The target was a DUF5615 domain-containing protein from Caloramator.

Target sequence, possibly a single domain of the protein: MIISIDDSLVDLYNQLKNLGYDVHKISENITSDAYIYSEKTTPLYKLNSMIEAKEGGSLMINCDNMDLKDIIYSIHHKTYTPLF

Starting nanobody, numbered sequentially along the chain: QVQLQESGGGLVQAGGSLRLSCAASRSDFSIYEGNWYRQPPGMQRELVATIDPNDGTSYADSVKGRFTISRDRARNTVYLQMNSLKPEDTGVYYCNAFLRYGYSRNLWLYWGQGTQVTVSS

All structures and binding effects described here were predicted by computation, and none was measured in a laboratory.

The first mutant was F98H/R105F/Y110Q, all in the nanobody's CDR3. Phe98 had packed against the target's Leu44, Asn48 and Met60, Arg105 had hydrogen-bonded to the backbone of its Asn62 and Asp64, and Tyr110 had lain against its Gly56 and Gly57. The predicted effect was strongly negative. No reliable binding arrangement emerged, so the loss could not be traced to one swap, although a polar histidine was plausibly a poor partner for leucine and methionine.

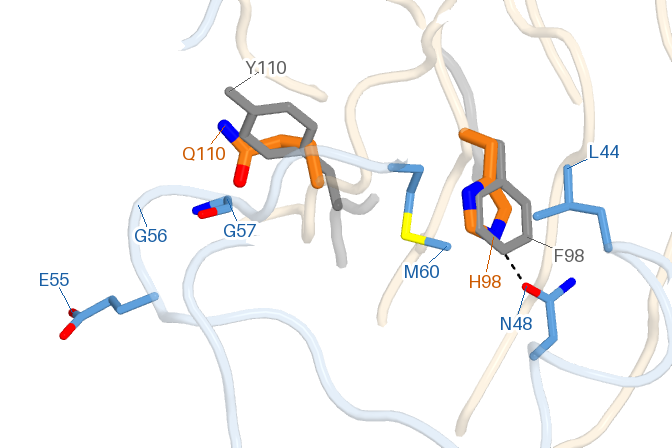
F98H and Y110Q near target Leu44, Asn48, Gly56, Gly57 and Met60, with old side chains in gray, new ones in orange and target residues in blue. Throughout, dashed lines are the polar contacts of just the one model drawn; the discussion ignores those that don't recur across predictions.

L109Y changed a CDR3 leucine that touched the target's Ile51, Ala53 and Met60 and formed a backbone hydrogen bond with its Ser58. Predicted affinity was essentially unchanged. The tyrosine kept those contacts, reached the target's Glu52 and bonded to the backbone of Asn48, while the nanobody's Asn96 lost its own bond to Asn48. The site apparently had room for a ring but gained nothing overall from it, and leucine stayed.

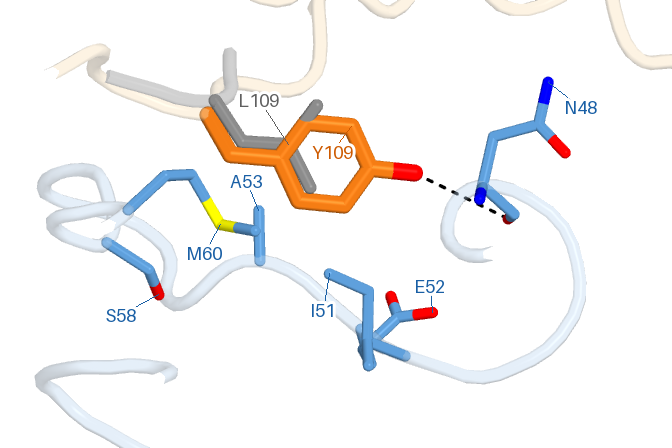
L109Y with target Asn48, Ile51, Glu52, Ala53, Ser58 and Met60.

In E33F/F98Y/R105L, the CDR1 residue Glu33 had only grazed the target's Tyr45, while Phe98 and Arg105 had their original contacts. Computed binding went up, and this became the best design so far. Phe33 settled against Leu44, Tyr45 and Asn48 on a target helix. Tyr98 kept the old ring's packing and added a hydrogen bond to Asn48, which the nanobody's Asn35 also engaged as Asn96 let go. Leu105 found no stable partner. Better coverage of the helix probably outweighed the arginine's lost bonds, though the swaps were not tested separately.

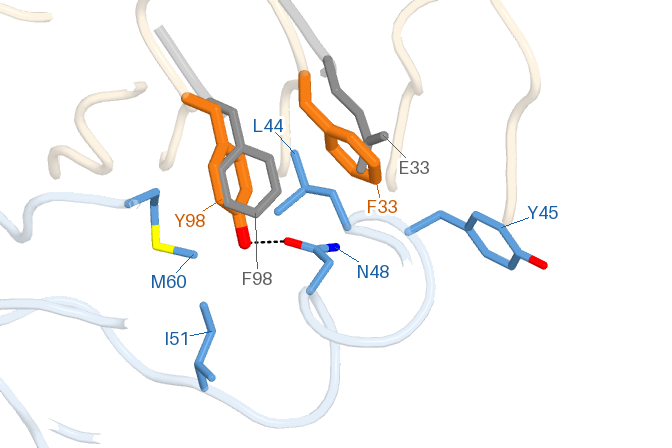
F98Y and E33F with target Leu44, Tyr45, Asn48, Ile51 and Met60.

F33N/L107W/Y110N replaced the new phenylalanine on the helix, the tyrosine over the target's glycines, and a CDR3 leucine that both packed on the target's Met60 and paired with its backbone. Predicted affinity decreased sharply. The nanobody adopted a different pose, with Asn33 and Trp107 against the target's Tyr80 and Asn110 at its Asn62. Removing two rings while enlarging the leucine may have spoiled the original fit.

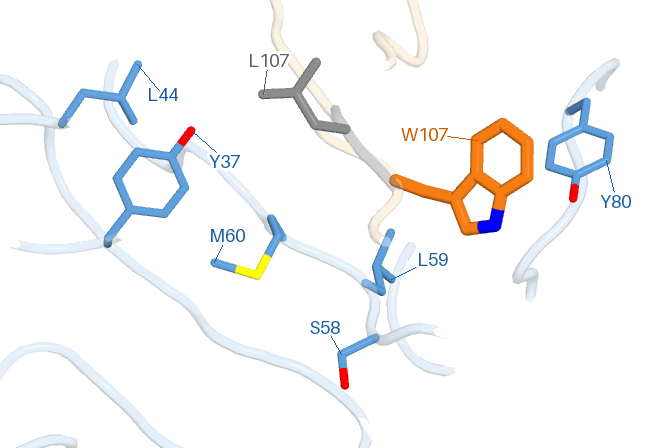
L107W with target Tyr37, Leu44, Ser58, Leu59, Met60 and Tyr80.

L109S, a single swap, altered the leucine lying against the target's Ile51, Ala53 and Met60. It was computed to be highly unfavorable. Serine retained the backbone bond to Ser58 and some contact with Met60, but it no longer reached Ile51 or Ala53, and the nanobody's Trp111 also came off Ala53. Since tyrosine had been tolerated, this position seemed to need enough nonpolar bulk to cover the patch.

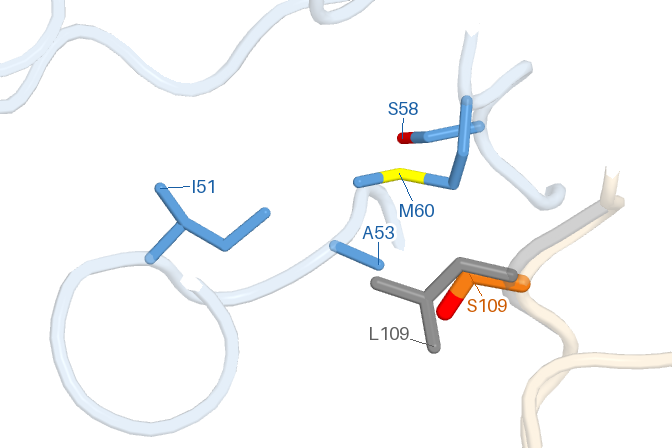
L109S with target Ile51, Ala53, Ser58 and Met60.

Y98F/N106H removed the hydroxyl from the tyrosine bonded to the target's Asn48 and replaced a CDR3 asparagine that now rested on the target's Leu59. The predicted effect was negative. Phe98 still packed well but lacked the hydrogen bond, while His106 touched the target's Ile61 and Met66 and bonded to Ser74. The missing hydroxyl was a reasonable suspect, but the histidine could also have contributed.

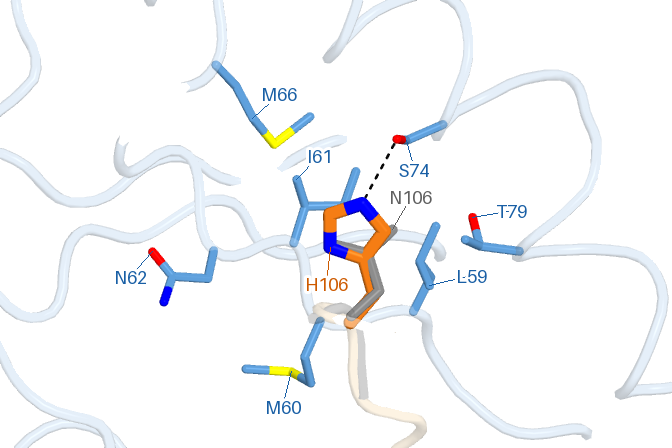
N106H with target Leu59, Met60, Ile61, Asn62, Met66, Ser74 and Thr79.

N35D exchanged amide for carboxylate at a CDR1 position that hydrogen-bonded to the target's Asn48. Computed binding fell steeply, and the complex could no longer be modelled with confidence. Aspartate is nearly the same size as asparagine, so the likely problem was a negative charge that had to shed water at the interface without a compensating partner.

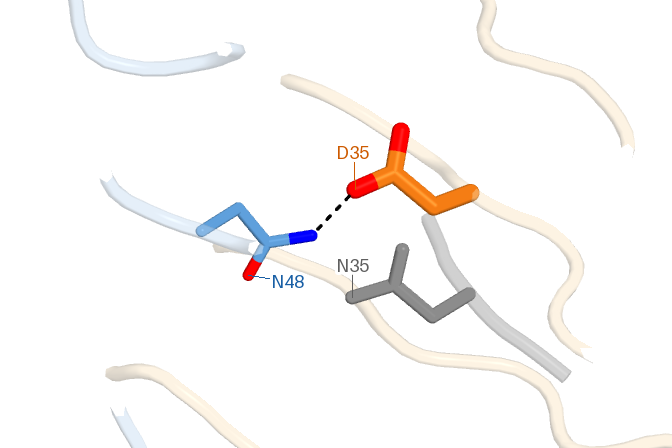
N35D with target Asn48.

R26S/Y32G/F33L changed CDR1, where Arg26 had bonded to the backbone of the target's Phe84, Tyr32 had brushed its Leu44, and Phe33 had covered the helix. Predicted affinity decreased. Neither Ser26 nor Gly32 held a lasting contact, and Leu33 kept Tyr45 and Asn48 but missed Leu44. A new bond from the nanobody's Thr50 to Asn48 evidently did not compensate for the smaller side chains, and glycine may also have loosened the loop.

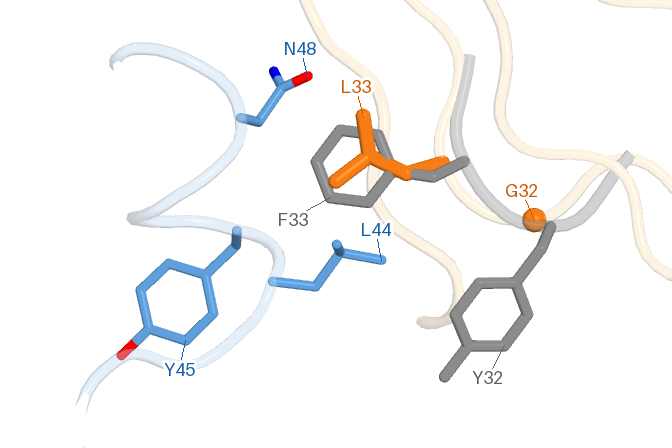
F33L and Y32G with target Leu44, Tyr45 and Asn48.

In F29W/Y98L, the CDR1 residue Phe29 had made only glancing contact with the target's Leu83, whereas Tyr98 had sat among its Leu44, Asn48 and Met60. The predicted effect was large and negative. No trustworthy complex was obtained. Leucine lacked both the ring and the hydroxyl of Tyr98, which might explain the result, but a bulky tryptophan could also have distorted CDR1.

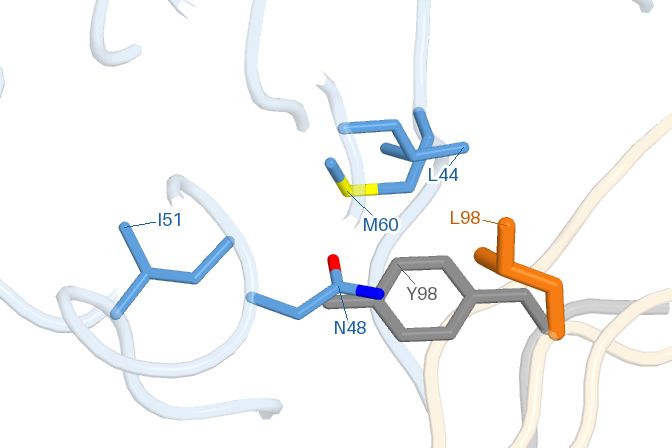
Y98L with target Leu44, Asn48, Ile51 and Met60.

N106L changed only the asparagine resting on the target's Leu59. Predicted affinity increased, and the swap was carried forward. Leucine contacted Leu59 and Ile61 on the target's strand, Ser74 on a helix, and Lys78, Thr79 and Tyr80 in the following loop. A branched hydrocarbon probably filled the space between these elements better than an amide, with no polar group to bury.

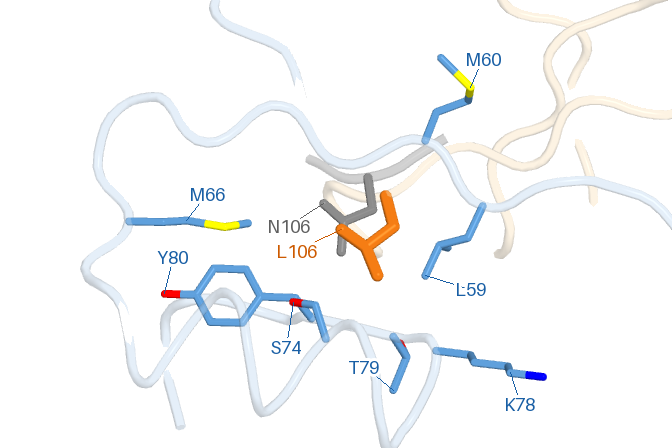
N106L with target Leu59, Met60, Met66, Ser74, Lys78, Thr79 and Tyr80.

Y101E/Y103L replaced two CDR3 tyrosines, of which Tyr101 had no consistent target contact and Tyr103 just reached the target's Thr81. Computed binding rose, making this the best design so far. Glu101 remained free of the target and Leu103 stayed marginal, but the neighboring Ser104 gained a hydrogen bond to the target's Thr79. The swapped residues' own contacts did not explain the gain, which may have come from a change in loop shape.

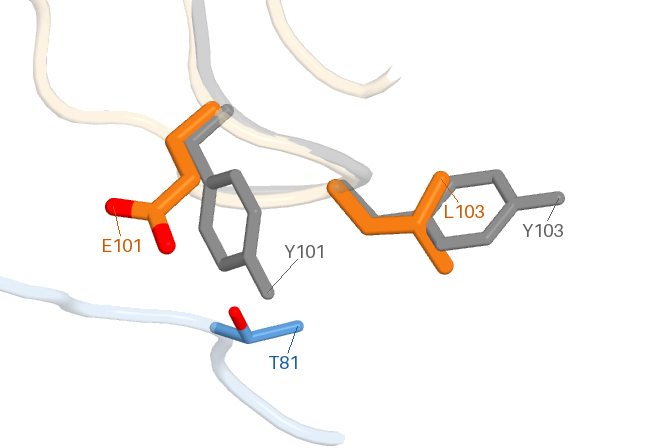
Y103L and Y101E with target Thr81.

T50W/L103I involved two peripheral residues, Thr50 in CDR2 at the edge of the target's Asn48 and Leu103 at the edge of its Thr81. The predicted effect was about neutral. Trp50 packed against the target's Tyr45 and Ile103 sat more firmly on Thr81, yet the added contact brought no net benefit, and neither swap was kept.

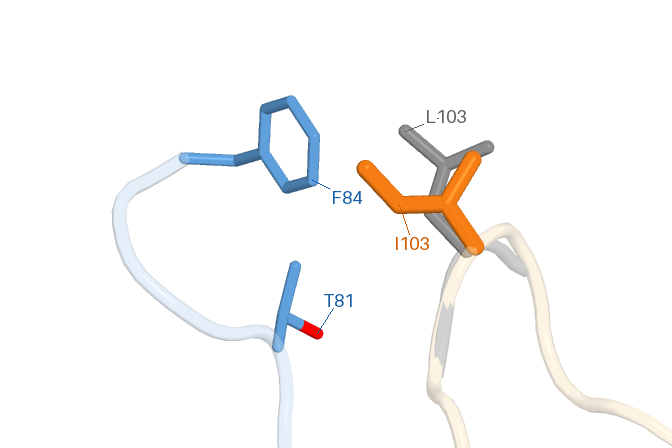
L103I with target Thr81 and Phe84.

L107N replaced the leucine whose side chain and backbone both engaged the target's Met60. Predicted affinity dropped greatly. Asparagine preserved the backbone bond and still touched Met60, although the nanobody's Ser104 lost its bond to Thr79. The likely cost lay in the chemistry of the contact, since an amide pressed against methionine gives up hydrogen bonds to water and gets little in return.

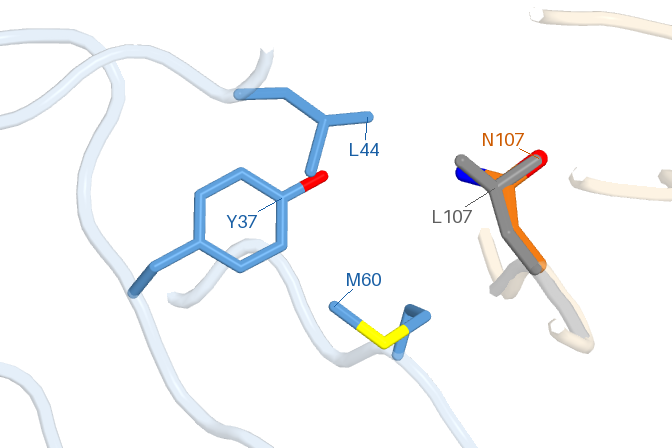
L107N with target Tyr37, Leu44 and Met60.

S30R/N35F changed two CDR1 residues: Ser30, which had no regular partner on the target, and Asn35, which bonded to its Asn48. The pair was computed to be favorable and joined the best design so far. Arg30 made no persistent contact either. Phe35 packed against Asn48, which now formed hydrogen bonds with the nanobody's Asn96 and framework Tyr37, while Phe33 withdrew from it. The ring may have sheltered these bonds from water, making it the likelier contributor, though it was not added alone.

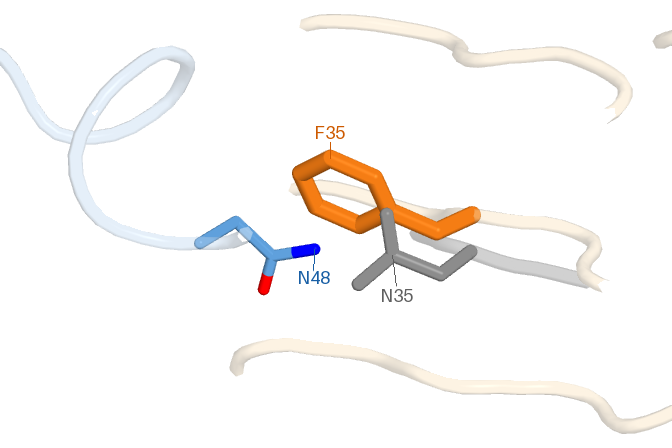
N35F with target Asn48.

L103I/L107N combined swaps at the leucine skimming the target's Thr81 and the leucine on its Met60. Computed binding went down by a wide margin. Ile103 had no stable contact, and Asn107 kept only its backbone bond. The nanobody's Ser104 and Leu105 also lost their hydrogen bonds to the target's Thr79 and Tyr80. Because L107N had done similar damage alone, it was probably the main cause.

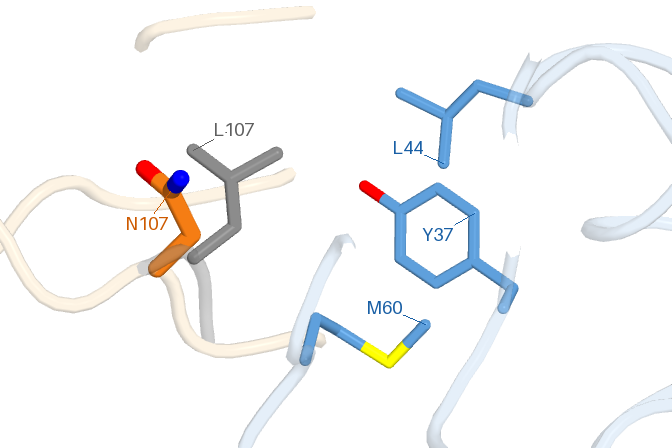
L107N with target Tyr37, Leu44 and Met60.

F35N/Y98F restored the starting residues at two positions around the target's Asn48, where Phe35 had packed and Tyr98 had both packed and hydrogen-bonded. The predicted effect was strongly negative. Asn35 hardly reached Asn48, and Phe98 kept its packing without the bond. The nanobody's Trp111 also slipped off the target's Glu52. Weakening two contacts with the same asparagine probably accounted for much of the loss.

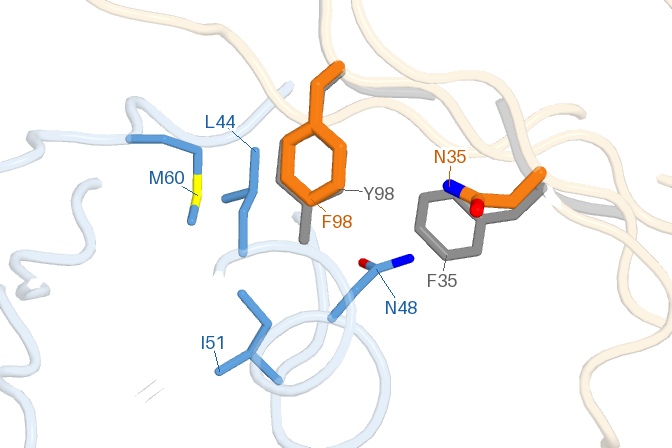
Y98F and F35N with target Leu44, Asn48, Ile51 and Met60.

F35N/L106P paired the same reversion beside Asn48 with a swap of the leucine wedged between the target's strand and its Lys78 to Tyr80 loop. Predicted affinity decreased markedly. Asn35 bonded to Asn48 again, but the bonds from the nanobody's Tyr37 and Asn96 disappeared. Pro106 failed to reach the target's Ile61, Ser74 and Lys78, and the nanobody's Ser104 released Thr79. Proline was probably too short and rigid here, though both swaps undid parts of earlier gains.

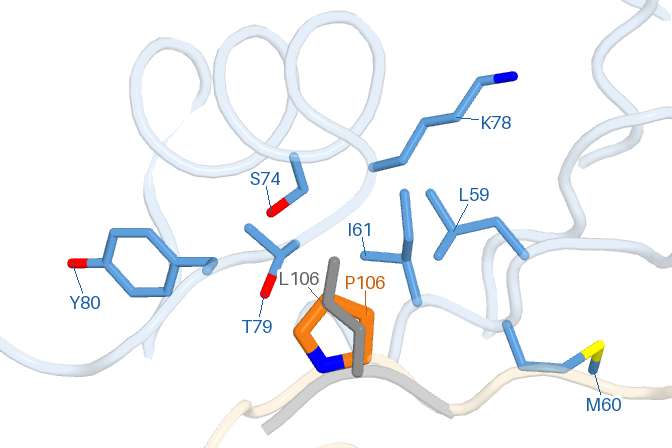
L106P with target Leu59, Met60, Ile61, Ser74, Lys78, Thr79 and Tyr80.

F35P/Y110L removed the rings lying against the target's Asn48 and against its Gly56 and Gly57. This was computed to be very unfavorable. Pro35 still touched Asn48, but the nanobody's Tyr37 and Asn96 no longer bonded to it. Leu110 only skimmed the glycines, and the salt bridge from framework Arg45 to the target's Glu52 was lost. Proline may have disturbed the nanobody's backbone, and leucine probably covered the flat glycine surface less well than a ring.

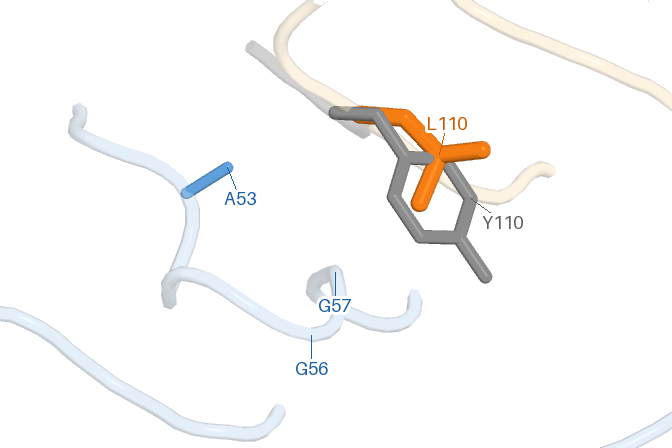
Y110L with target Ala53, Gly56 and Gly57.

L106Q/Y110R replaced the leucine tucked against the target's Leu59 and Ile61 and the tyrosine over its glycines. Computed binding went far down. Gln106 made only faint contact with Leu59, Met60 and Ser74, whereas Arg110 stayed on the glycines and bonded to the backbone of the target's Glu55 and Gly56. Lost nonpolar packing at 106 seemed the more likely cause, consistent with leucine's earlier advantage over asparagine.

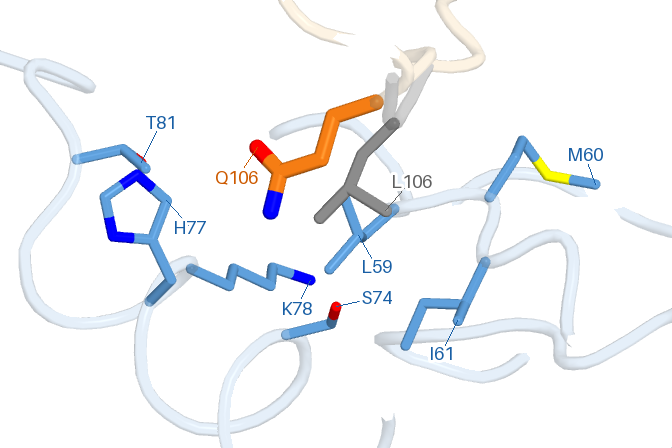
L106Q with target Leu59, Met60, Ile61, Ser74, His77, Lys78 and Thr81.

The best design overall was the one reached with S30R/N35F, which differed from the start by S30R/E33F/N35F/F98Y/Y101E/Y103L/R105L/N106L. Its predicted affinity was far higher than that of the starting nanobody, and its interface was modelled with confidence.

Final sequence: QVQLQESGGGLVQAGGSLRLSCAASRSDFRIYFGFWYRQPPGMQRELVATIDPNDGTSYADSVKGRFTISRDRARNTVYLQMNSLKPEDTGVYYCNAYLREGLSLLLWLYWGQGTQVTVSS

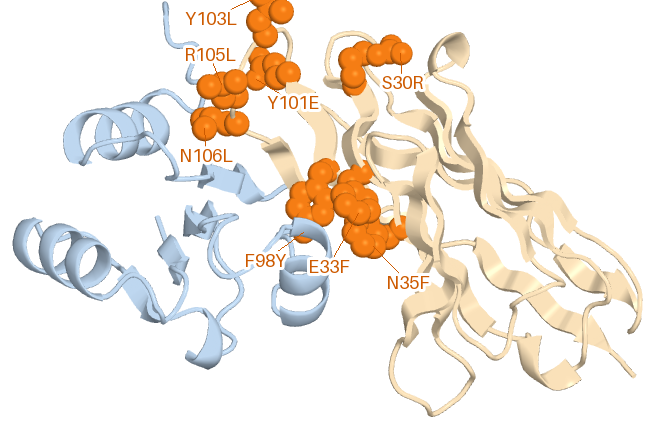
The final complex, with the target in pale blue, the nanobody in pale orange and the side chains that differ from the start as orange spheres.

The predictions favored a binder that gripped two neighboring surfaces. On the target's helix at Leu44, Tyr45 and Asn48, they favored aromatic residues at nanobody positions 33, 35 and 98, with Tyr37, Asn96 and the Tyr98 hydroxyl hydrogen-bonding to Asn48. Along the target's Ser58 to Ile61 strand, they favored CDR3 backbone pairing supported by nonpolar side chains: leucine at 106 and 107, and leucine or tyrosine at 109. Trp108 and Trp111 flanked this stretch and Arg45 paired with the target's Glu52, but none of the three was varied. Ser104 and Leu105 extended the interface to the target's Thr79 and Tyr80. Tyrosine at 110 was the safest choice over the glycines, although it was only ever replaced alongside other swaps.

The clearest things to avoid, according to the predictions, were a negative charge at 35 and small or amide side chains in place of the leucines at 106, 107 and 109. Mutants with proline at 35 or 106, or with histidine or leucine at 98, also fared badly in the models, though those swaps never came alone. Extra contact at the rim, through positions 50 and 103, brought no computed advantage.